# Shaping a minibinder against a Salibacter transcription elongation factor

The target is a transcription elongation factor from Salibacter, possibly a single domain of it.

Target sequence: MDLLKTKEKLVEEALKELNELHEGLIQTAEMKMHSGAIDDESIMQGSFGSGDSGMEDMSKETAALKMQEADQVKEDIKVYEQYKFEKPHEVIEPLALVKTNKGNFFITKRPLNKIKVDGELYFMIAPTAPIFGAMEGKKKGDSFSFNGNEFKIEELA

Starting minibinder: SEEEEDEEIERIVEIKFRKAKTLKDKIKMLEKLKKIMKEETNIQKNNIFIMLVQKYEYKILLLKQ

All structures and binding changes here are predictions from a computational model that evaluates interfaces, and none is measured.

## Helix 3 and the target's aromatic residues

The first candidate, I43T/N46M/N47L, changes the binder's helix 3. Ile43 rests on target Lys102 and Asn149, Asn46 only grazes the target, and Asn47 meets target Phe123 and hydrogen-bonds to the Lys102 backbone.

Predicted binding is stronger, and all three replacements enter the baseline. Thr43 hydrogen-bonds to target Asn149, Met46 covers Phe146, Asn147, Asn149 and Phe151, and Leu47 nestles among Phe105, Phe123 and Phe151. Nonpolar side chains probably suit these rings better than amides do, though no single replacement can take the credit.

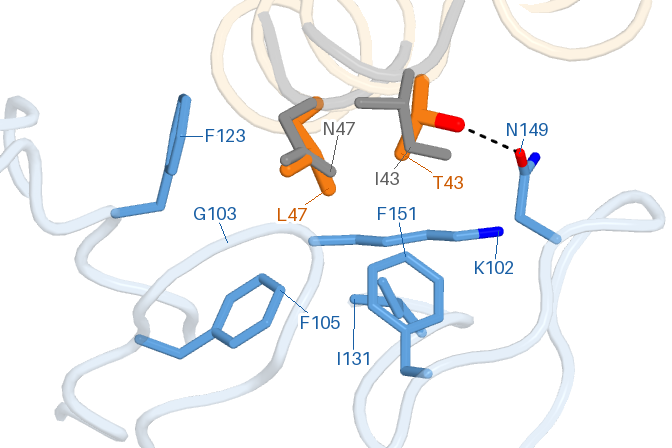
N47L and I43T near target Phe105, Phe123, Asn149 and Phe151, with old side chains gray, new ones orange and target residues blue. Only one of the repeated predictions is pictured each time, with dashes for its possible hydrogen bonds; a bond that most other predictions lack is treated as absent in the text.

E3V/M46I/M51K alters that new methionine along with binder Glu3, which reaches from helix 1 to pair with target Lys116, and Met51, which lies against target Lys114. It is predicted to diminish binding sharply, and the model cannot place the binder reliably. A salt bridge is removed, and Lys51 may repel the target lysine.

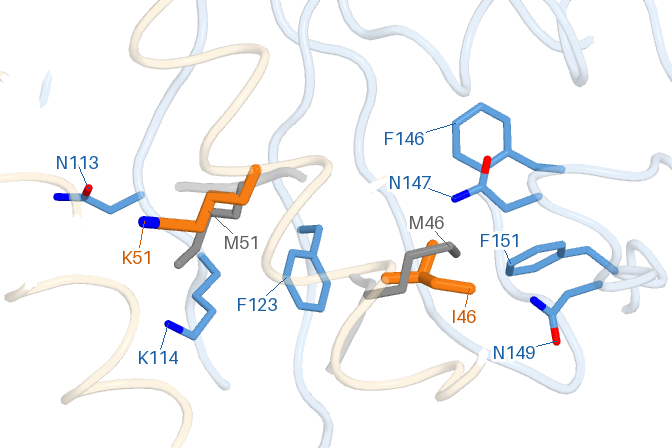
M46I and M51K near target Lys114, Phe123, Phe146 and Phe151.

E3I/L47I/Q54I replaces the same glutamate, the leucine among the target's rings, and binder Gln54, which hydrogen-bonds from mid-helix 3 to the backbone of target Met124 and Ala126. This candidate is far inferior by the score, with no dependable binding geometry. Isoleucine can supply neither the salt bridge nor those hydrogen bonds, a plausible cause.

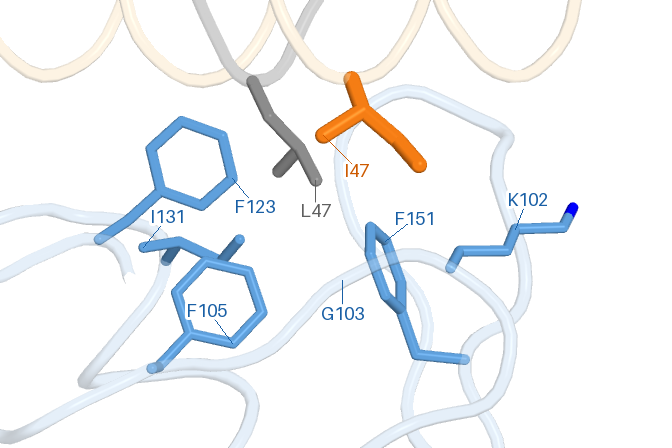
L47I near target Phe105, Phe123 and Phe151.

M37K/L47I/Y58F pairs the same change at 47 with two others. In helix 2, Met37 bonds through its backbone to target Asn147. Further along helix 3, Tyr58 touches target Leu21 and Pro111 and hydrogen-bonds to Glu69 and Arg110.

Predicted binding is much weaker. Lys37 loses the backbone bond, Phe58 contacts only target Arg110, and Gln54 releases target Met124. Ile47 still reaches all three rings, so the contacts do not show whether it shares the blame.

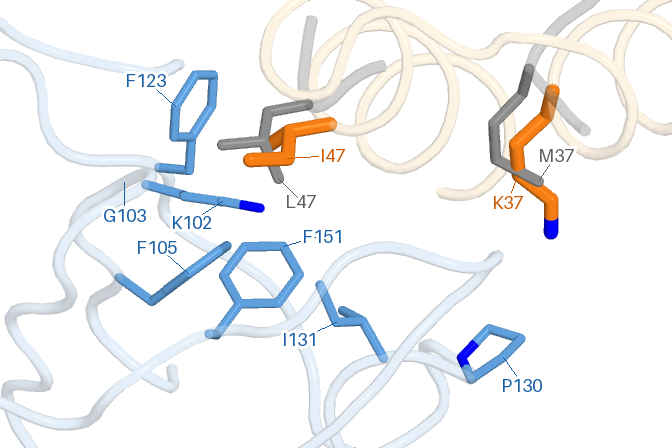
L47I and M37K near target Phe105, Phe123, Pro130 and Phe151.

M46W/L47V/M51L reshapes the binder residues on the target's phenylalanines and Lys114 while keeping them hydrophobic. The combination is predicted to be very harmful and yields no trustworthy complex. Shape seems to matter as well: tryptophan may crowd the surface, while valine may fall short of it.

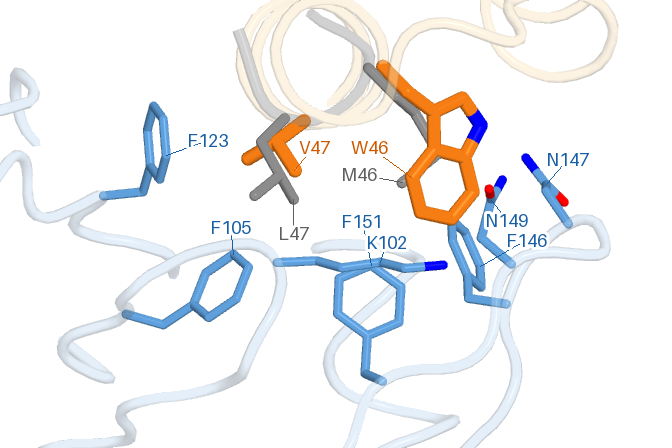
M46W and L47V near target Phe105, Phe123, Phe146 and Phe151.

## Helix 3 along the target's loops

F17Y/Q54N/Y58F changes Phe17 in helix 1, which has no lasting target contact, together with Gln54 on the target backbone and Tyr58 beside target Glu69 and Arg110. It is predicted to boost binding and becomes the baseline.

The binder repositions, giving up the contacts of Thr43 with target Phe151 and Met46 with Phe146. Asn54 hydrogen-bonds to target Thr128 and the Ala126 backbone, Phe58 lies on Arg110 and Pro111, and Tyr17 stays off the interface. The shorter amide may fit this loop more closely. Y58F has now appeared in both a loss and a gain, so its own effect is unclear.

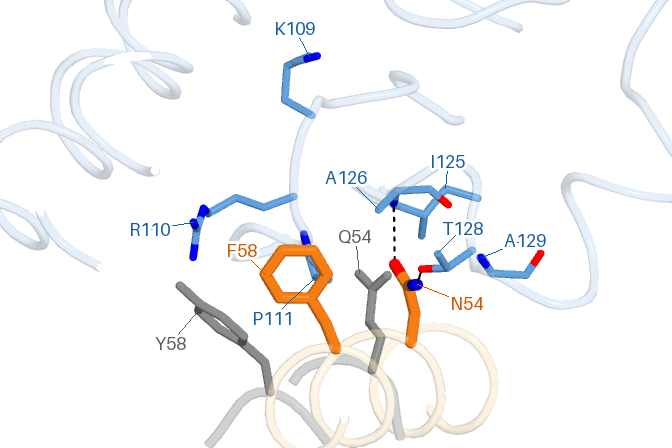
Q54N and Y58F near target Arg110, Pro111, Ala126 and Thr128.

In E10L/M46Y/M51R, the outgoing residues are Glu10 in helix 1, paired with target Lys114, Met46 on target Asn147, Asn149 and Phe151, and Met51 on target Lys114 and Phe123. Predicted binding falls steeply, and the binder's placement is uncertain. Removing an acid and adding a base beside Lys114 probably creates repulsion.

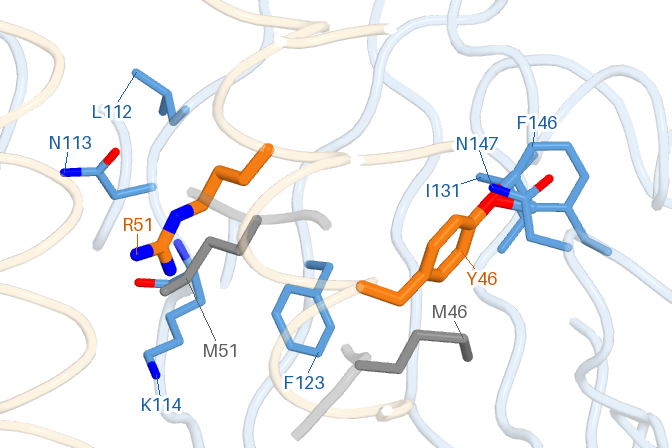
M46Y and M51R near target Lys114, Phe123 and Phe146.

T43P/M51R/N54L tries that arginine again, while replacing Thr43, bonded to target Asn149, and Asn54, bonded to target Ala126 and Thr128. It too is far inferior by the score, without a convincing complex. Neither proline nor leucine can make those side-chain hydrogen bonds, and proline may also disturb the helix.

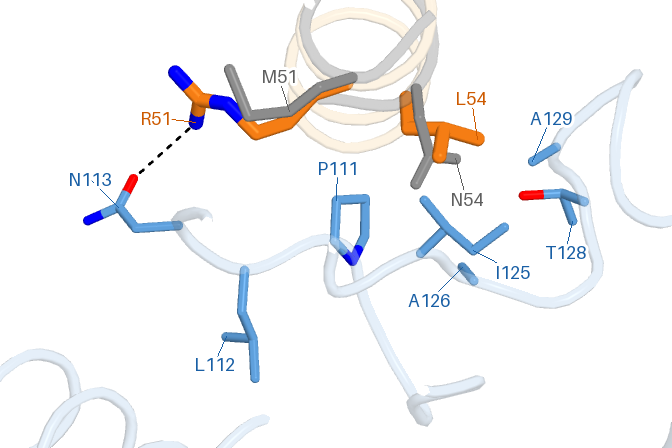
N54L and M51R near target Pro111, Asn113, Ala126 and Thr128.

E10V/V53I/F58M involves the salt bridge to target Lys114, the binder's unengaged Val53 in helix 3, and the ring on target Arg110 and Pro111. The set is predicted to be harmless but no improvement, so the baseline stays.

Met58 keeps the ring's partners, Ile53 reaches target Pro130, and Thr43 and Met46 regain their lost phenylalanine contacts. Val10 leaves the target, but binder Glu7 takes over the bridge to Lys114, which may compensate.

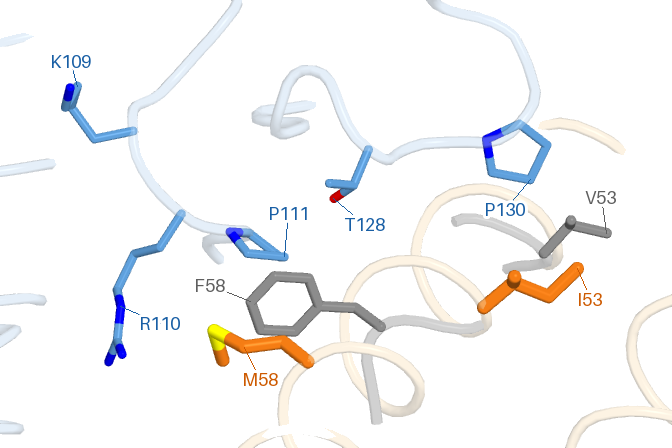
F58M and V53I near target Arg110, Pro111 and Pro130.

## The rim and center of the interface

E3I/L47G/L62F replaces the partner of target Lys116, the leucine among the target's rings, and Leu62, which touches target Glu69 from late in helix 3. Predicted binding is weaker.

In a shifted complex, Phe62 spreads over target Gln68, Glu69 and Gln72, but Ile3 and Gly47 scarcely reach the target, and Thr43 loses its hydrogen bond. Extra rim contact apparently cannot repay these losses.

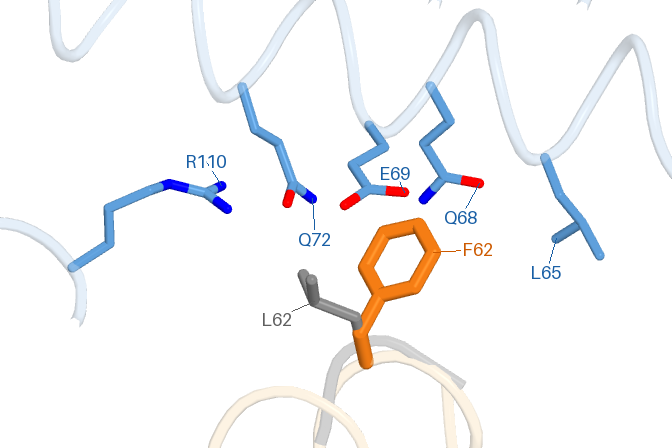
L62F near target Gln68, Glu69 and Gln72.

E31K/K38Q/N54Q restores glutamine at the target's Ala126 loop and changes two helix 2 residues: Glu31, away from the interface, and Lys38, whose backbone bonds to target Asn147. It is predicted to diminish binding.

The binder moves, Lys31 makes no steady contact, and Gln38 loses the backbone bond. Gln54 holds target Ala126 but misses Thr128. This fits a preference for asparagine, although the loss at 38 could also contribute.

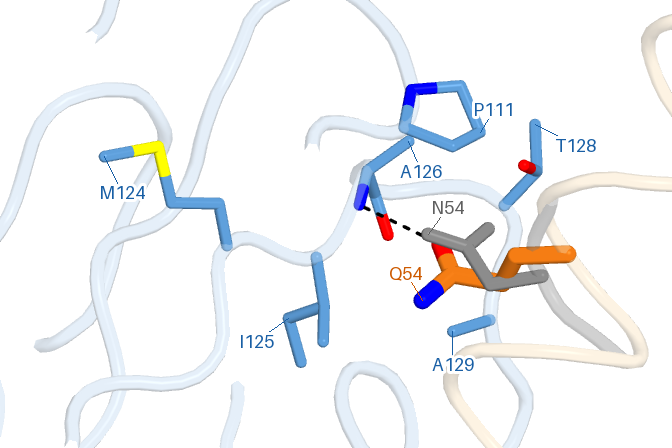
N54Q near target Pro111, Ile125, Ala126 and Thr128.

E3P/N54K/L62I changes the binder residues facing target Lys116, the Ala126 loop and Glu69. The result is much inferior by the score.

Pro3 forfeits the salt bridge, Lys54 bonds to the target Thr128 backbone but not Ala126, and Ile62 adds contacts with target Leu25 and Lys66. As the binder shifts, it gains some packing, but Leu47, Met51 and Phe58 lose target Phe151, Phe123 and Arg110, respectively. The long lysine may be pushing helix 3 out of position.

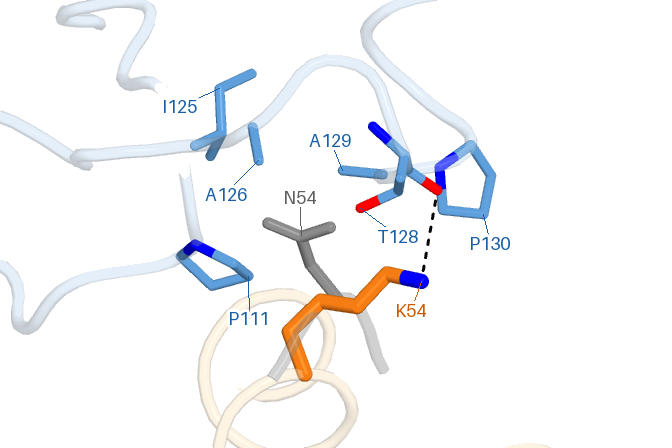
N54K near target Pro111, Ala126, Thr128 and Ala129.

L47V/K55S/F58M trims Leu47 among the target's rings and Lys55, which brushes target Pro111, and replaces Phe58 on Arg110 and Pro111. It is predicted to be very harmful, and no reliable arrangement emerges. Because Met58 was tolerated earlier, the short, branched Val47 is a likelier suspect, though Ser55 is not excluded.

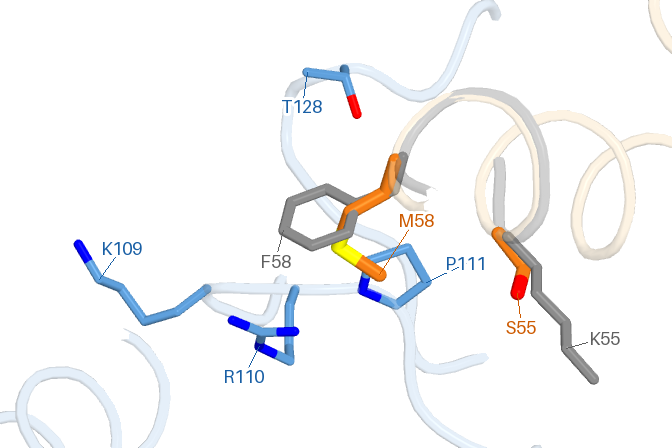
F58M and K55S, overlaid on the baseline's pose, near target Arg110 and Pro111.

## Around the target's Asn147 and Ile131

M37I/T43S/N54R replaces Met37 on target Phe146 and Asn147, Thr43 on Lys102 and Asn149, and Asn54 at the Ala126 loop. Predicted binding is far weaker.

Ile37 keeps only its backbone bond, Ser43 bonds to the target Lys102 backbone instead of Asn149, and Arg54 makes no hydrogen bonds. The binder shifts and sheds the same Leu47, Met51 and Phe58 contacts as with Lys54, again suggesting that a long cation fits poorly here.

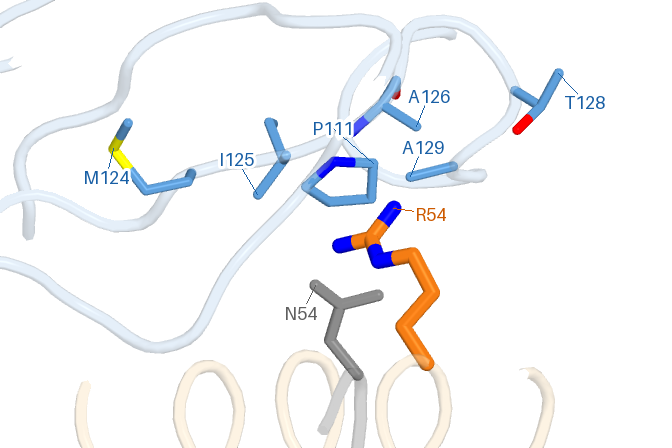
N54R near target Pro111, Ala126 and Thr128.

E3Q/I50K/Q65N changes the partner of target Lys116, helix 3's Ile50 on target Ile131 and Phe146, and the binder's terminal Gln65, which hydrogen-bonds to target Gln68 and Gln72. It is predicted to diminish binding greatly, leaving the complex poorly defined. Burying a charge against nonpolar residues is a likely cost.

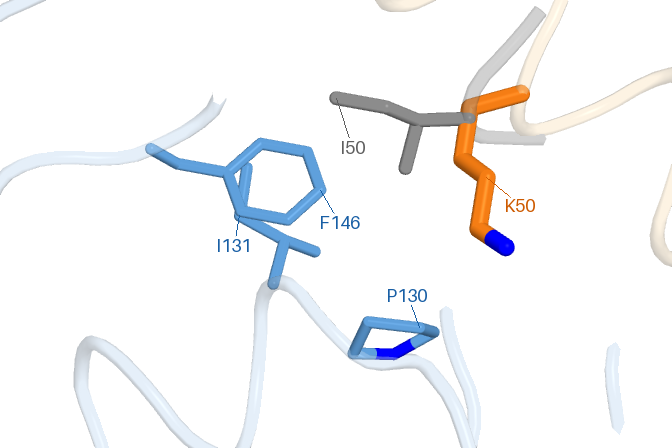
I50K near target Pro130, Ile131 and Phe146.

K38N/K55R/L61I replaces Lys38, backbone-bonded to target Asn147, Lys55 at the edge of target Pro111, and the noncontacting Leu61 in helix 3. Predicted binding is essentially unchanged, and the baseline stands. Arg55 gains a hydrogen bond to target Asn113 while Asn38 loses its bond, perhaps an even trade. Ile61 remains off the interface.

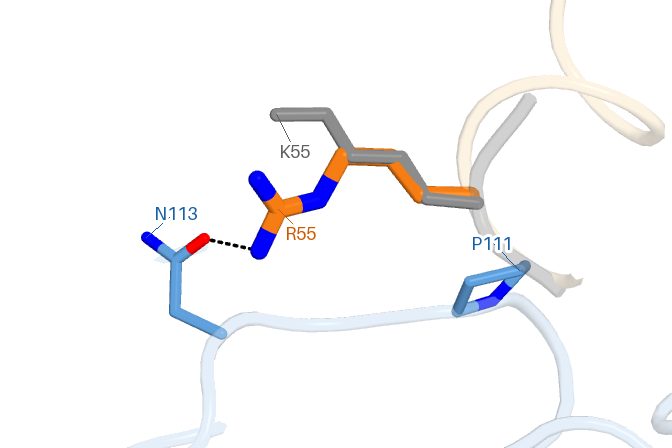
K55R near target Pro111 and Asn113.

L47M/I50E/F58Y alters the binder's hydrophobic contacts with the target's three rings, with Ile131 and Phe146, and with Arg110 and Pro111. This candidate is far inferior by the score.

Although the binder shifts, Met47 keeps the rings, Tyr58 recovers its hydrogen bonds, and Glu50 bonds to the target Ile131 backbone. The contacts alone do not explain the drop, but stripping water from Glu50 may cost more than its bond returns, consistent with the Lys50 result.

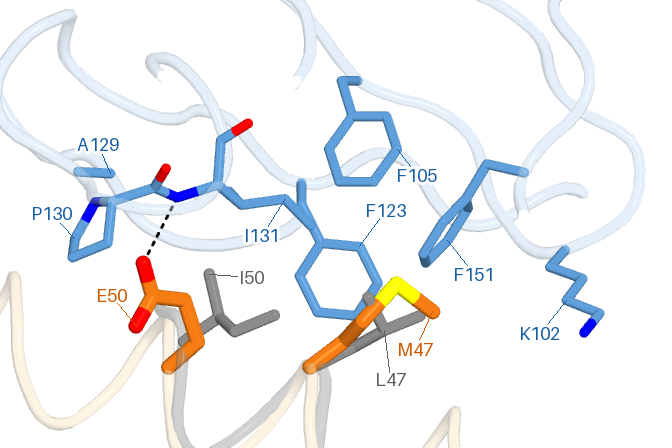
L47M and I50E near target Phe105, Phe123, Ile131 and Phe151.

## The whole interface

The best design carries F17Y/I43T/N46M/N47L/Q54N/Y58F. Its predicted binding is much stronger than the starting design's, and its interface is modelled with confidence.

Final sequence: SEEEEDEEIERIVEIKYRKAKTLKDKIKMLEKLKKIMKEETNTQKMLIFIMLVNKYEFKILLLKQ

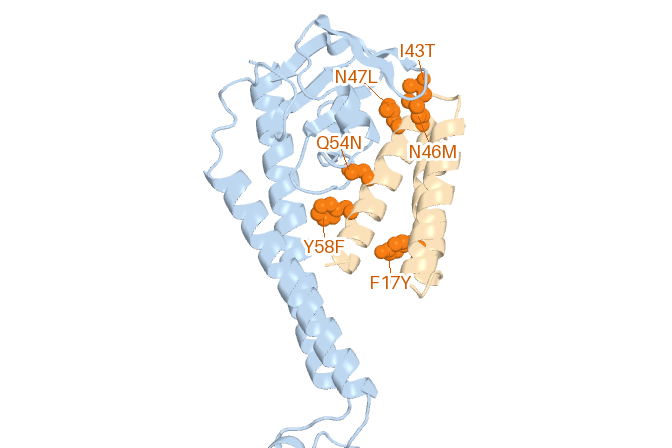
The final complex, with the target pale blue, the binder pale orange and side chains that differ from the start as orange spheres.

The predictions favor a hydrophobic face on helix 3: Leu47 among target Phe105, Phe123 and Phe151, Met46 beside Phe151, Ile50 on Ile131 and Phe146, and Ile48 and Met51 over Lys114 and Phe123. Position 58 accepts phenylalanine or methionine against target Arg110 and Pro111.

Around that face, they favor compact polar side chains, with Thr43 bonding to target Asn149 and Asn54 to Ala126 and Thr128. Binder acids near target Lys114 and Lys116 also appear useful, although Glu7 can stand in for Glu10.

Since replacements always come in groups, the cautions are inferences. The predictions argue against either charge at 50, positive charge at 51, longer or nonpolar side chains at 54, bulky rings at 46, and small or beta-branched residues at 47.